# Mutations at the interface of a nanobody and a bacterial copper ATPase

A phenylalanine in the C-terminal tail was the most distinctive residue of the target site, an aromatic ring beside a strand of small side chains and several aspartates. The target was a copper-transporting P-type ATPase from *Poriferisphaera corsica*, possibly a single domain of it, and the binder was a nanobody.

Target sequence: MVCGEASVVMKGCKISLLGEGIKEFVMSTVVIKISGMKCEGCVGEVQARLSKVRGVRTAVVDLASCEASVQIEDGVADVDMLMAVVKDAGFDAAPAFGS

Starting nanobody: QVQLQESGGGSVQAGGSLKLSCAASGRTDDIIAMGWFRQAPGQDREFVATIYGESSAPYADSVKGRFTISRDNAKNTGYLQMNSLKPEDTAVYYCAALVREPYRPYRYESYWGQGTQVTVSS

All structures and binding changes described here were computational predictions, not observations. Residues are numbered sequentially along each chain, without an antibody numbering scheme.

Initially, the nanobody surrounded target Phe97 with framework Phe37 and Trp112, CDR2 Thr50, and CDR3 Ala96 and Leu98. CDR2 also lay along the target strand from Asp92 to Pro95, while CDR3 reached Asp74, Asp78 and Val79. Each variant was made from, and compared with, the best design so far.

## P58K

P58K, in CDR2, was expected to reduce affinity. The proline had rested against target Lys33, Asp92, Ala93 and Ala94, and the variant could not be placed reliably. A long, flexible lysine may have fitted poorly where a compact ring had been.

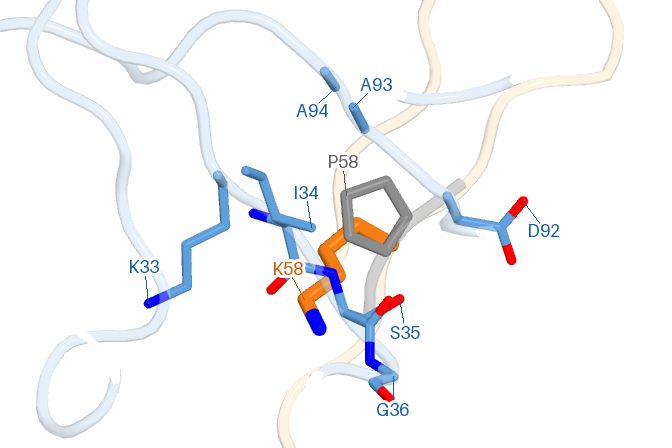
P58K laid onto the earlier pose near target Lys33 and Asp92, with the old side chain gray, the new one orange and target residues blue. Here and below, any dashes link polar atoms that lie close in one sampled model; the text goes by what most predictions agree on, which may be fewer bonds.

## A33F + Y52K + Y108W

With A33F + Y52K + Y108W, predicted affinity was far lower, and no dependable complex emerged. Tyr52 in CDR2 had contacted target Val79, Met83, Ala94 and Pro95 and hydrogen-bonded to Asp80. Ala33 in CDR1 had grazed target Pro95 and Phe97, and Tyr108 in CDR3 had met Val79. Crowding or a charge on this largely nonpolar surface could each have been responsible.

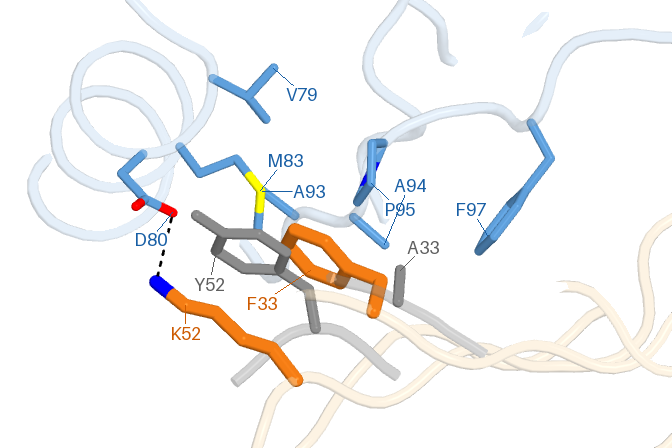
Y52K and A33F near target Asp80, Pro95 and Phe97.

## I32F + A97M + R107D

I32F + A97M + R107D scored below the starting design. Nanobody Ile32 and Ala97 had been marginal to the interface, whereas Arg107 had hydrogen-bonded to the backbone of target Met27. Reversing its charge near an acidic surface was a plausible cost, but the uncertain structure left the cause open.

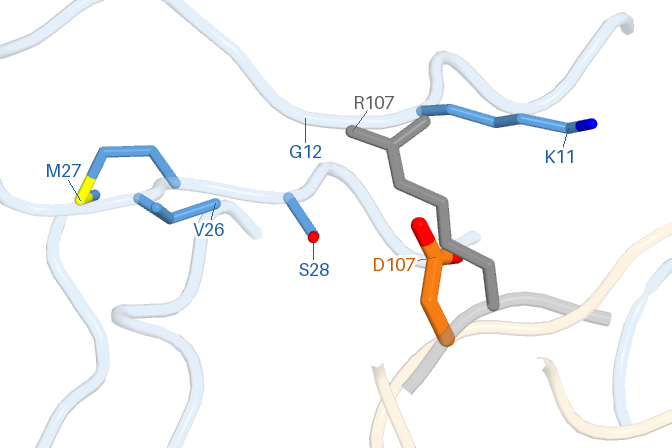
R107D near target Val26, Met27 and Ser28.

## E101R

E101R left predicted affinity essentially unchanged. Neither side chain at this CDR3 position made lasting contact with the target, which probably explained the tolerance of a charge reversal. The mutation was not kept.

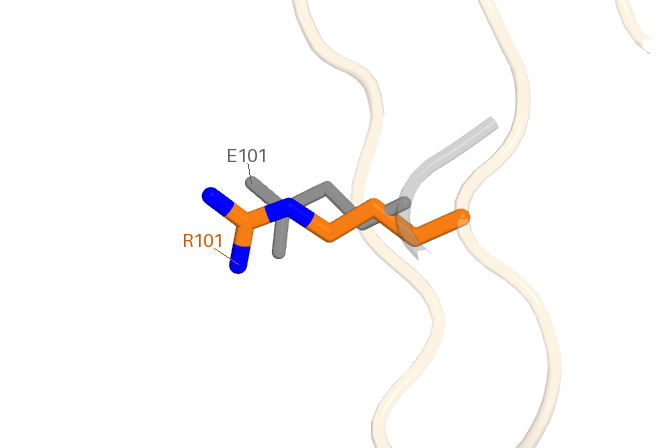
E101R, with no target residue close enough to be drawn.

## T50M + Y52F

T50M + Y52F was predicted to destabilize the complex severely, and its geometry was unresolved. Phenylalanine lacked the hydroxyl with which Tyr52 could bond to target Asp80, while methionine added bulk where Thr50 had fitted against target Ala94 and Phe97. Their effects could not be separated.

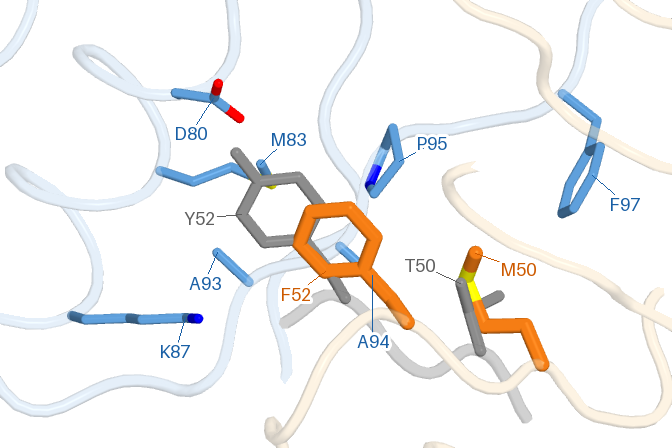
Y52F and T50M near target Asp80, Ala94 and Phe97.

## P58F + Y106R + Y108N

P58F + Y106R + Y108N was expected to hurt binding. It enlarged the residue facing the target strand and removed the CDR3 rings that had lain against target Asp74, Gly75, Asp78 and Val79. No trustworthy arrangement showed what replaced those contacts.

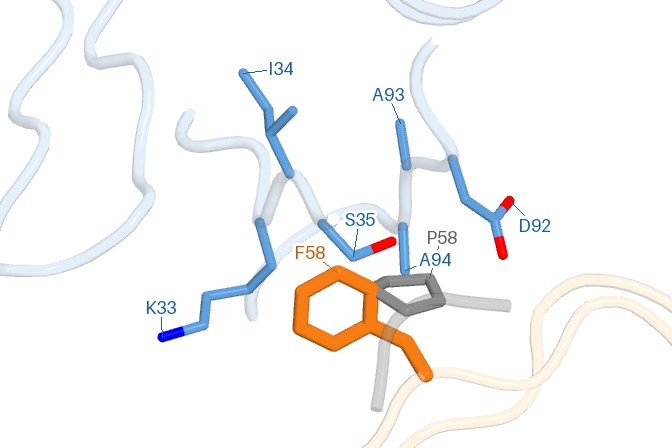
P58F near target Lys33, Asp92 and Ala94.

## Y106F

Y106F scored about level with the starting design, which was retained. Phenylalanine covered target Asp74, Gly75 and Asp78 just as tyrosine had, suggesting that the hydroxyl contributed little at this CDR3 position.

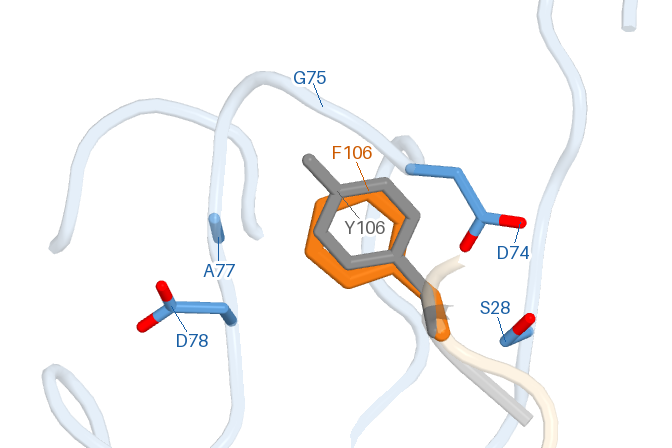
Y106F beside target Asp74, Gly75 and Asp78.

## Y52W + S56L

Predicted affinity was lower for Y52W + S56L, whose binding mode was uncertain. Ser56 in CDR2 had hydrogen-bonded to the backbone of target Ala93, and leucine offered no polar group to that strand. Tryptophan may also have been too large for the place Tyr52 had occupied.

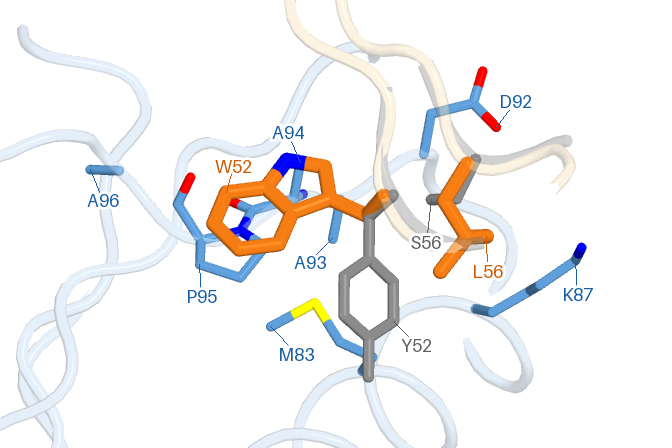
Y52W and S56L laid onto the earlier pose near target Met83, Ala93 and Pro95.

## I32D + Y106H

I32D + Y106H was expected to enhance affinity and became the best design so far. Ile32 in CDR1 had only brushed target Val79 and Pro95, and aspartate made no persistent contact. His106 stayed against target Asp74 and Asp78 but left Gly75. Nanobody Tyr108 exchanged target Val79 for Pro95, and Pro58 lost target Lys33. A smaller polar ring may have suited the acidic loop, although neither mutation was tested alone.

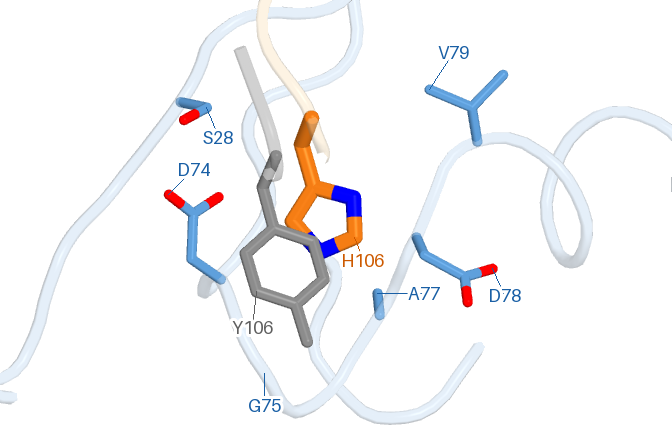
Y106H beside target Asp74 and Asp78.

## S56L + Y108I

S56L + Y108I scored far below the best design so far and yielded no credible complex. Leucine again replaced the serine bonded to target Ala93, while isoleucine replaced the ring now resting on target Pro95. Either loss could have mattered.

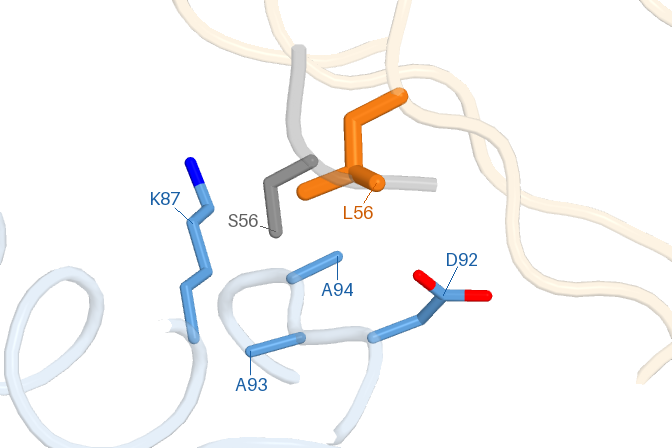
S56L near target Asp92 and Ala93.

## P58R

P58R was expected to reduce affinity sharply. The proline had been contacting target Ser35, Asp92, Ala93 and Ala94, and the arginine variant had no well-defined position. As with lysine, the nearby aspartate did not appear to compensate for a long cation in this space.

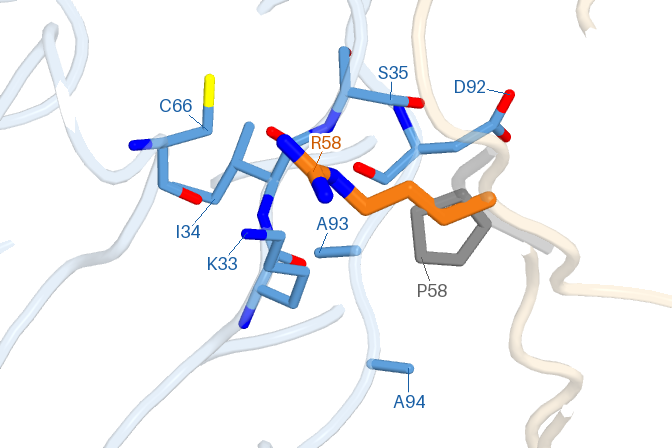
P58R laid onto the earlier pose near target Ser35, Asp92 and Ala94.

## Y52E

For Y52E, predicted affinity was much lower and the structure indeterminate. The mutation removed the ring lying against target Val79, Met83, Ala94 and Pro95 and put a carboxylate near Asp80, the former hydrogen-bond partner. Lost nonpolar contact and charge repulsion probably both contributed.

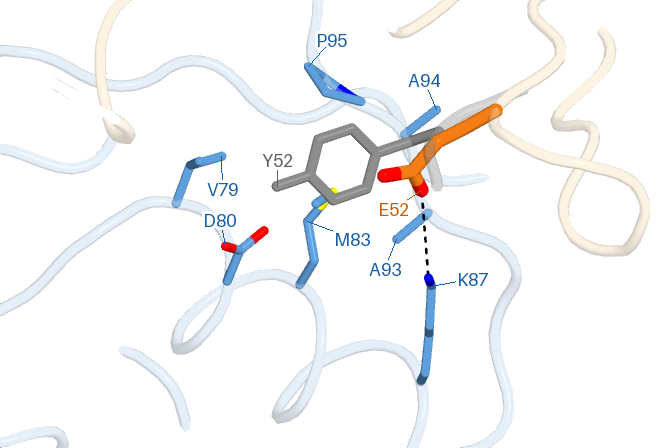
Y52E near target Asp80, Met83 and Pro95.

## A33K + G35P + S110L

A33K + G35P + S110L was predicted to destabilize the complex greatly, leaving no reliable model. Nanobody Ala33 and Gly35 had bordered target Phe97, and Ser110 in CDR3 had hydrogen-bonded to the backbone of Gly98. A charge beside the ring, a proline distorting the nanobody strand or the loss of a polar side chain might each have been damaging.

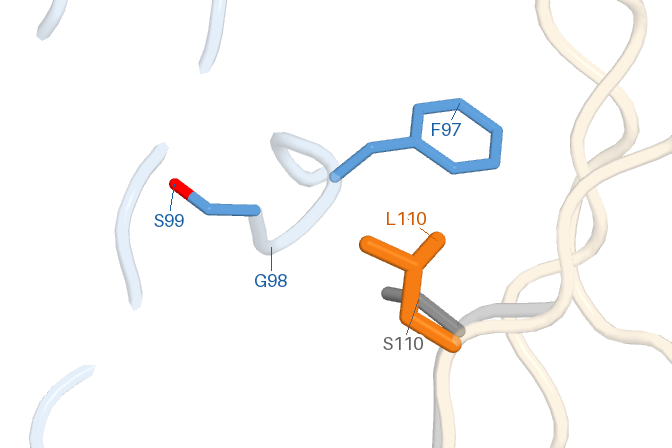
S110L laid onto the earlier pose near target Phe97, Gly98 and Ser99.

## S110E

S110E was expected to help binding and was carried forward. Glutamate preserved the hydrogen bond to the backbone of target Gly98 and added contact with Phe97. Its longer side chain presumably extended the wall around the ring while remaining polar at the tip.

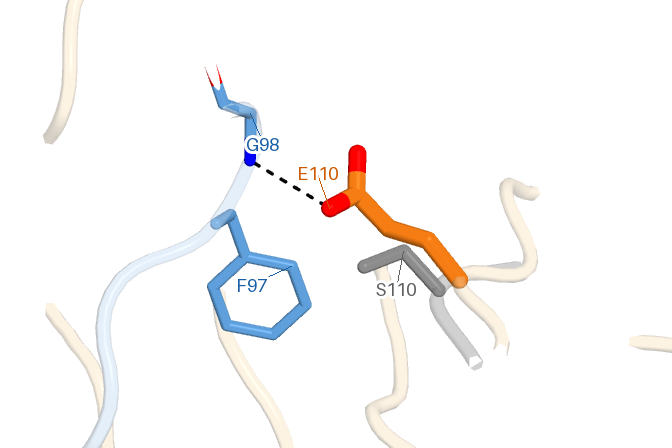
S110E beside target Phe97 and Gly98.

## Y108V

Y108V scored far below the new best design. Tyrosine had reached target Pro95, but valine made no sustained contact, and nanobody His106 lost a contact with target Ile72. This isolated mutation suggested that position 108 needed the reach and flat face of its ring.

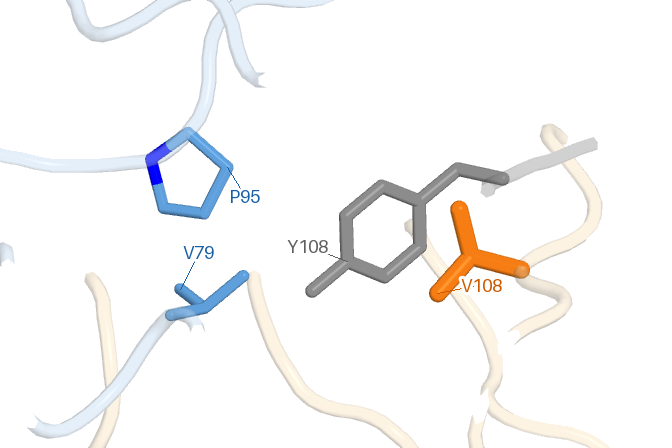
Y108V near target Val79 and Pro95.

## P58I

With P58I, predicted affinity was lower. Isoleucine kept target Ser35, Asp92 and Ala93 and added Lys33 and Ile34, but left Ala94. Although nanobody Tyr108 regained target Val79, Trp112 lost target Phe97 and Asp61 lost a salt bridge to target Lys38. The extra local contact apparently came at the expense of the wider fit.

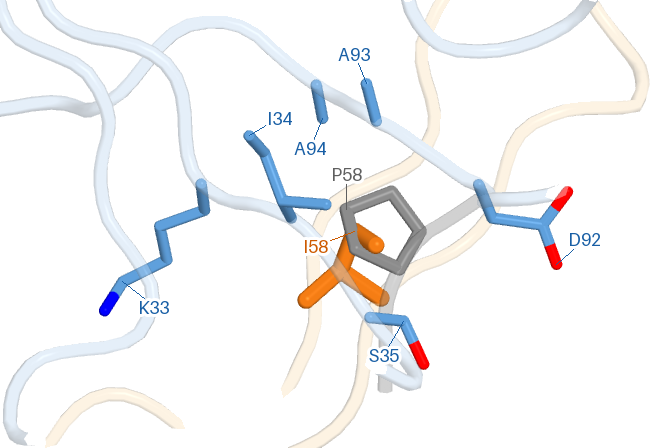
P58I against target Lys33, Ile34, Ser35 and Asp92.

## A33V + S56N + V99A

A33V + S56N + V99A was predicted to stabilize the complex and became the best design so far. Val33 settled against target Pro95 and Phe97, where alanine had only skimmed the latter. Asn56 kept the bond to the Ala93 backbone and added one to target Asp92. Position 99 in CDR3 made no regular contact before or after.

The nanobody also moved on the target. Arg100 and Arg107 formed salt bridges with target Asp80 and Asp74, respectively, and Leu98 reached target Ala96. Thr50 lost target Ala94, while Tyr52 gave up Val79 and its bond to Asp80. The gain could not be assigned to any one mutation.

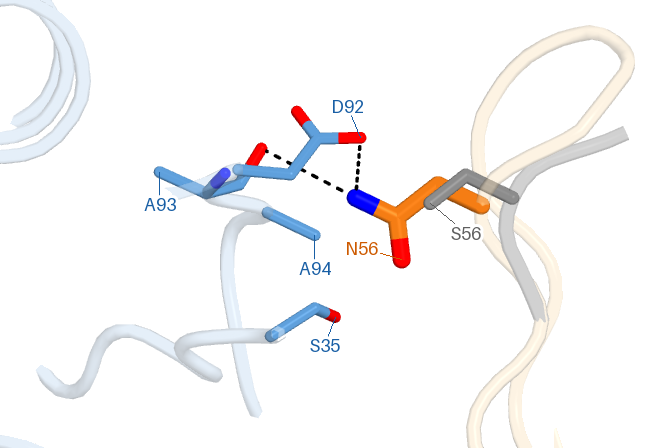
S56N near target Asp92 and Ala93, with the old binder laid onto the new pose.

## Y52S + N56F + A96P

Y52S + N56F + A96P was expected to reduce affinity. Serine scarcely reached target Ala94, whereas tyrosine had covered Ala94 and Pro95. Phe56 spread across target Lys33, Ser35 and Asp92 to Ala94 but lost the hydrogen bonds of asparagine. Nanobody Pro96 still met target Phe97, and His106 gained a bond to Asp80. These new contacts seemingly did not repay the CDR2 losses.

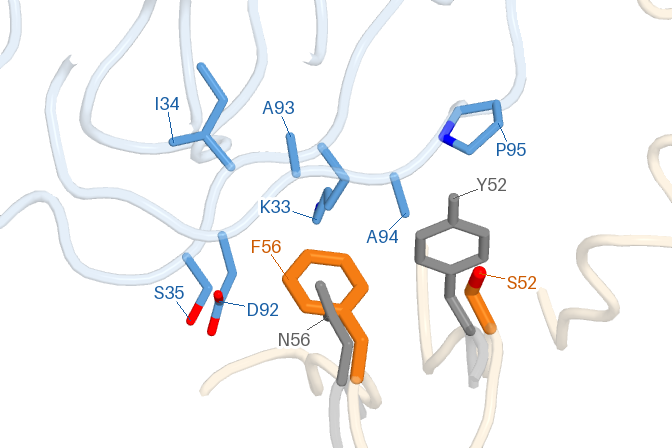
N56F and Y52S near target Asp92, Ala93, Ala94 and Pro95.

## R100T

R100T, in CDR3, was expected to hurt binding substantially. Threonine could not maintain the salt bridge to target Asp80, and the nanobody moved again. Tyr52 recovered target Val79, Asp80 and Met83, but the Asn56–Asp92 bond, the Arg107–Asp74 salt bridge and the contact of Leu98 with target Ala96 disappeared. Arg100 therefore appeared to anchor the whole arrangement.

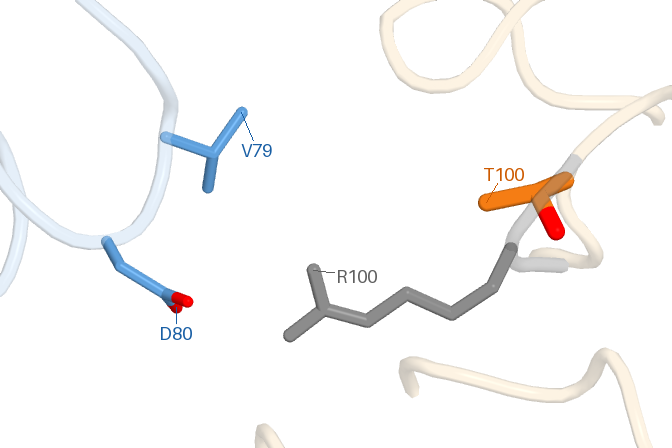
R100T near target Val79 and Asp80.

## The resulting design

The best design overall carried I32D + A33V + S56N + V99A + Y106H + S110E. Its predicted affinity was far higher than that of the starting nanobody, and its interface was modelled with confidence.

Final nanobody: QVQLQESGGGSVQAGGSLKLSCAASGRTDDIDVMGWFRQAPGQDREFVATIYGESNAPYADSVKGRFTISRDNAKNTGYLQMNSLKPEDTAVYYCAALAREPYRPHRYEEYWGQGTQVTVSS

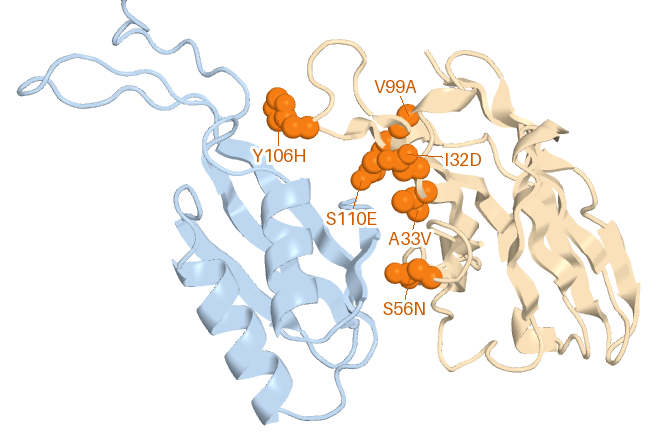
The final complex, with the target pale blue, the binder pale orange and side chains differing from the start shown as orange spheres.

## What the predictions favored

The predictions favored enclosing target Phe97 with nanobody Val33, Phe37, Thr50, Ala96, Leu98 and Trp112, extended by Glu110, which also bonded to the Gly98 backbone. Around target Pro95, they favored tyrosines at nanobody positions 52 and 108. Along the target strand, the preferred design had a small polar residue at 56, with asparagine reaching Asp92 and Ala93, while the compact Pro58 and framework Phe47 met target Lys33.

On the acidic side, the favored arrangement paired Arg100 with target Asp80 and Arg107 with Asp74, with His106 against Asp78. Position 106 accepted different rings, and position 101 tolerated a charge reversal.

The changes to avoid were larger side chains at 58, an acid at 52, and shortening Tyr108 or Arg100. Nonpolar residues at 56 and charge or substantial bulk at 33 were also disfavored, although these were only tested alongside other mutations.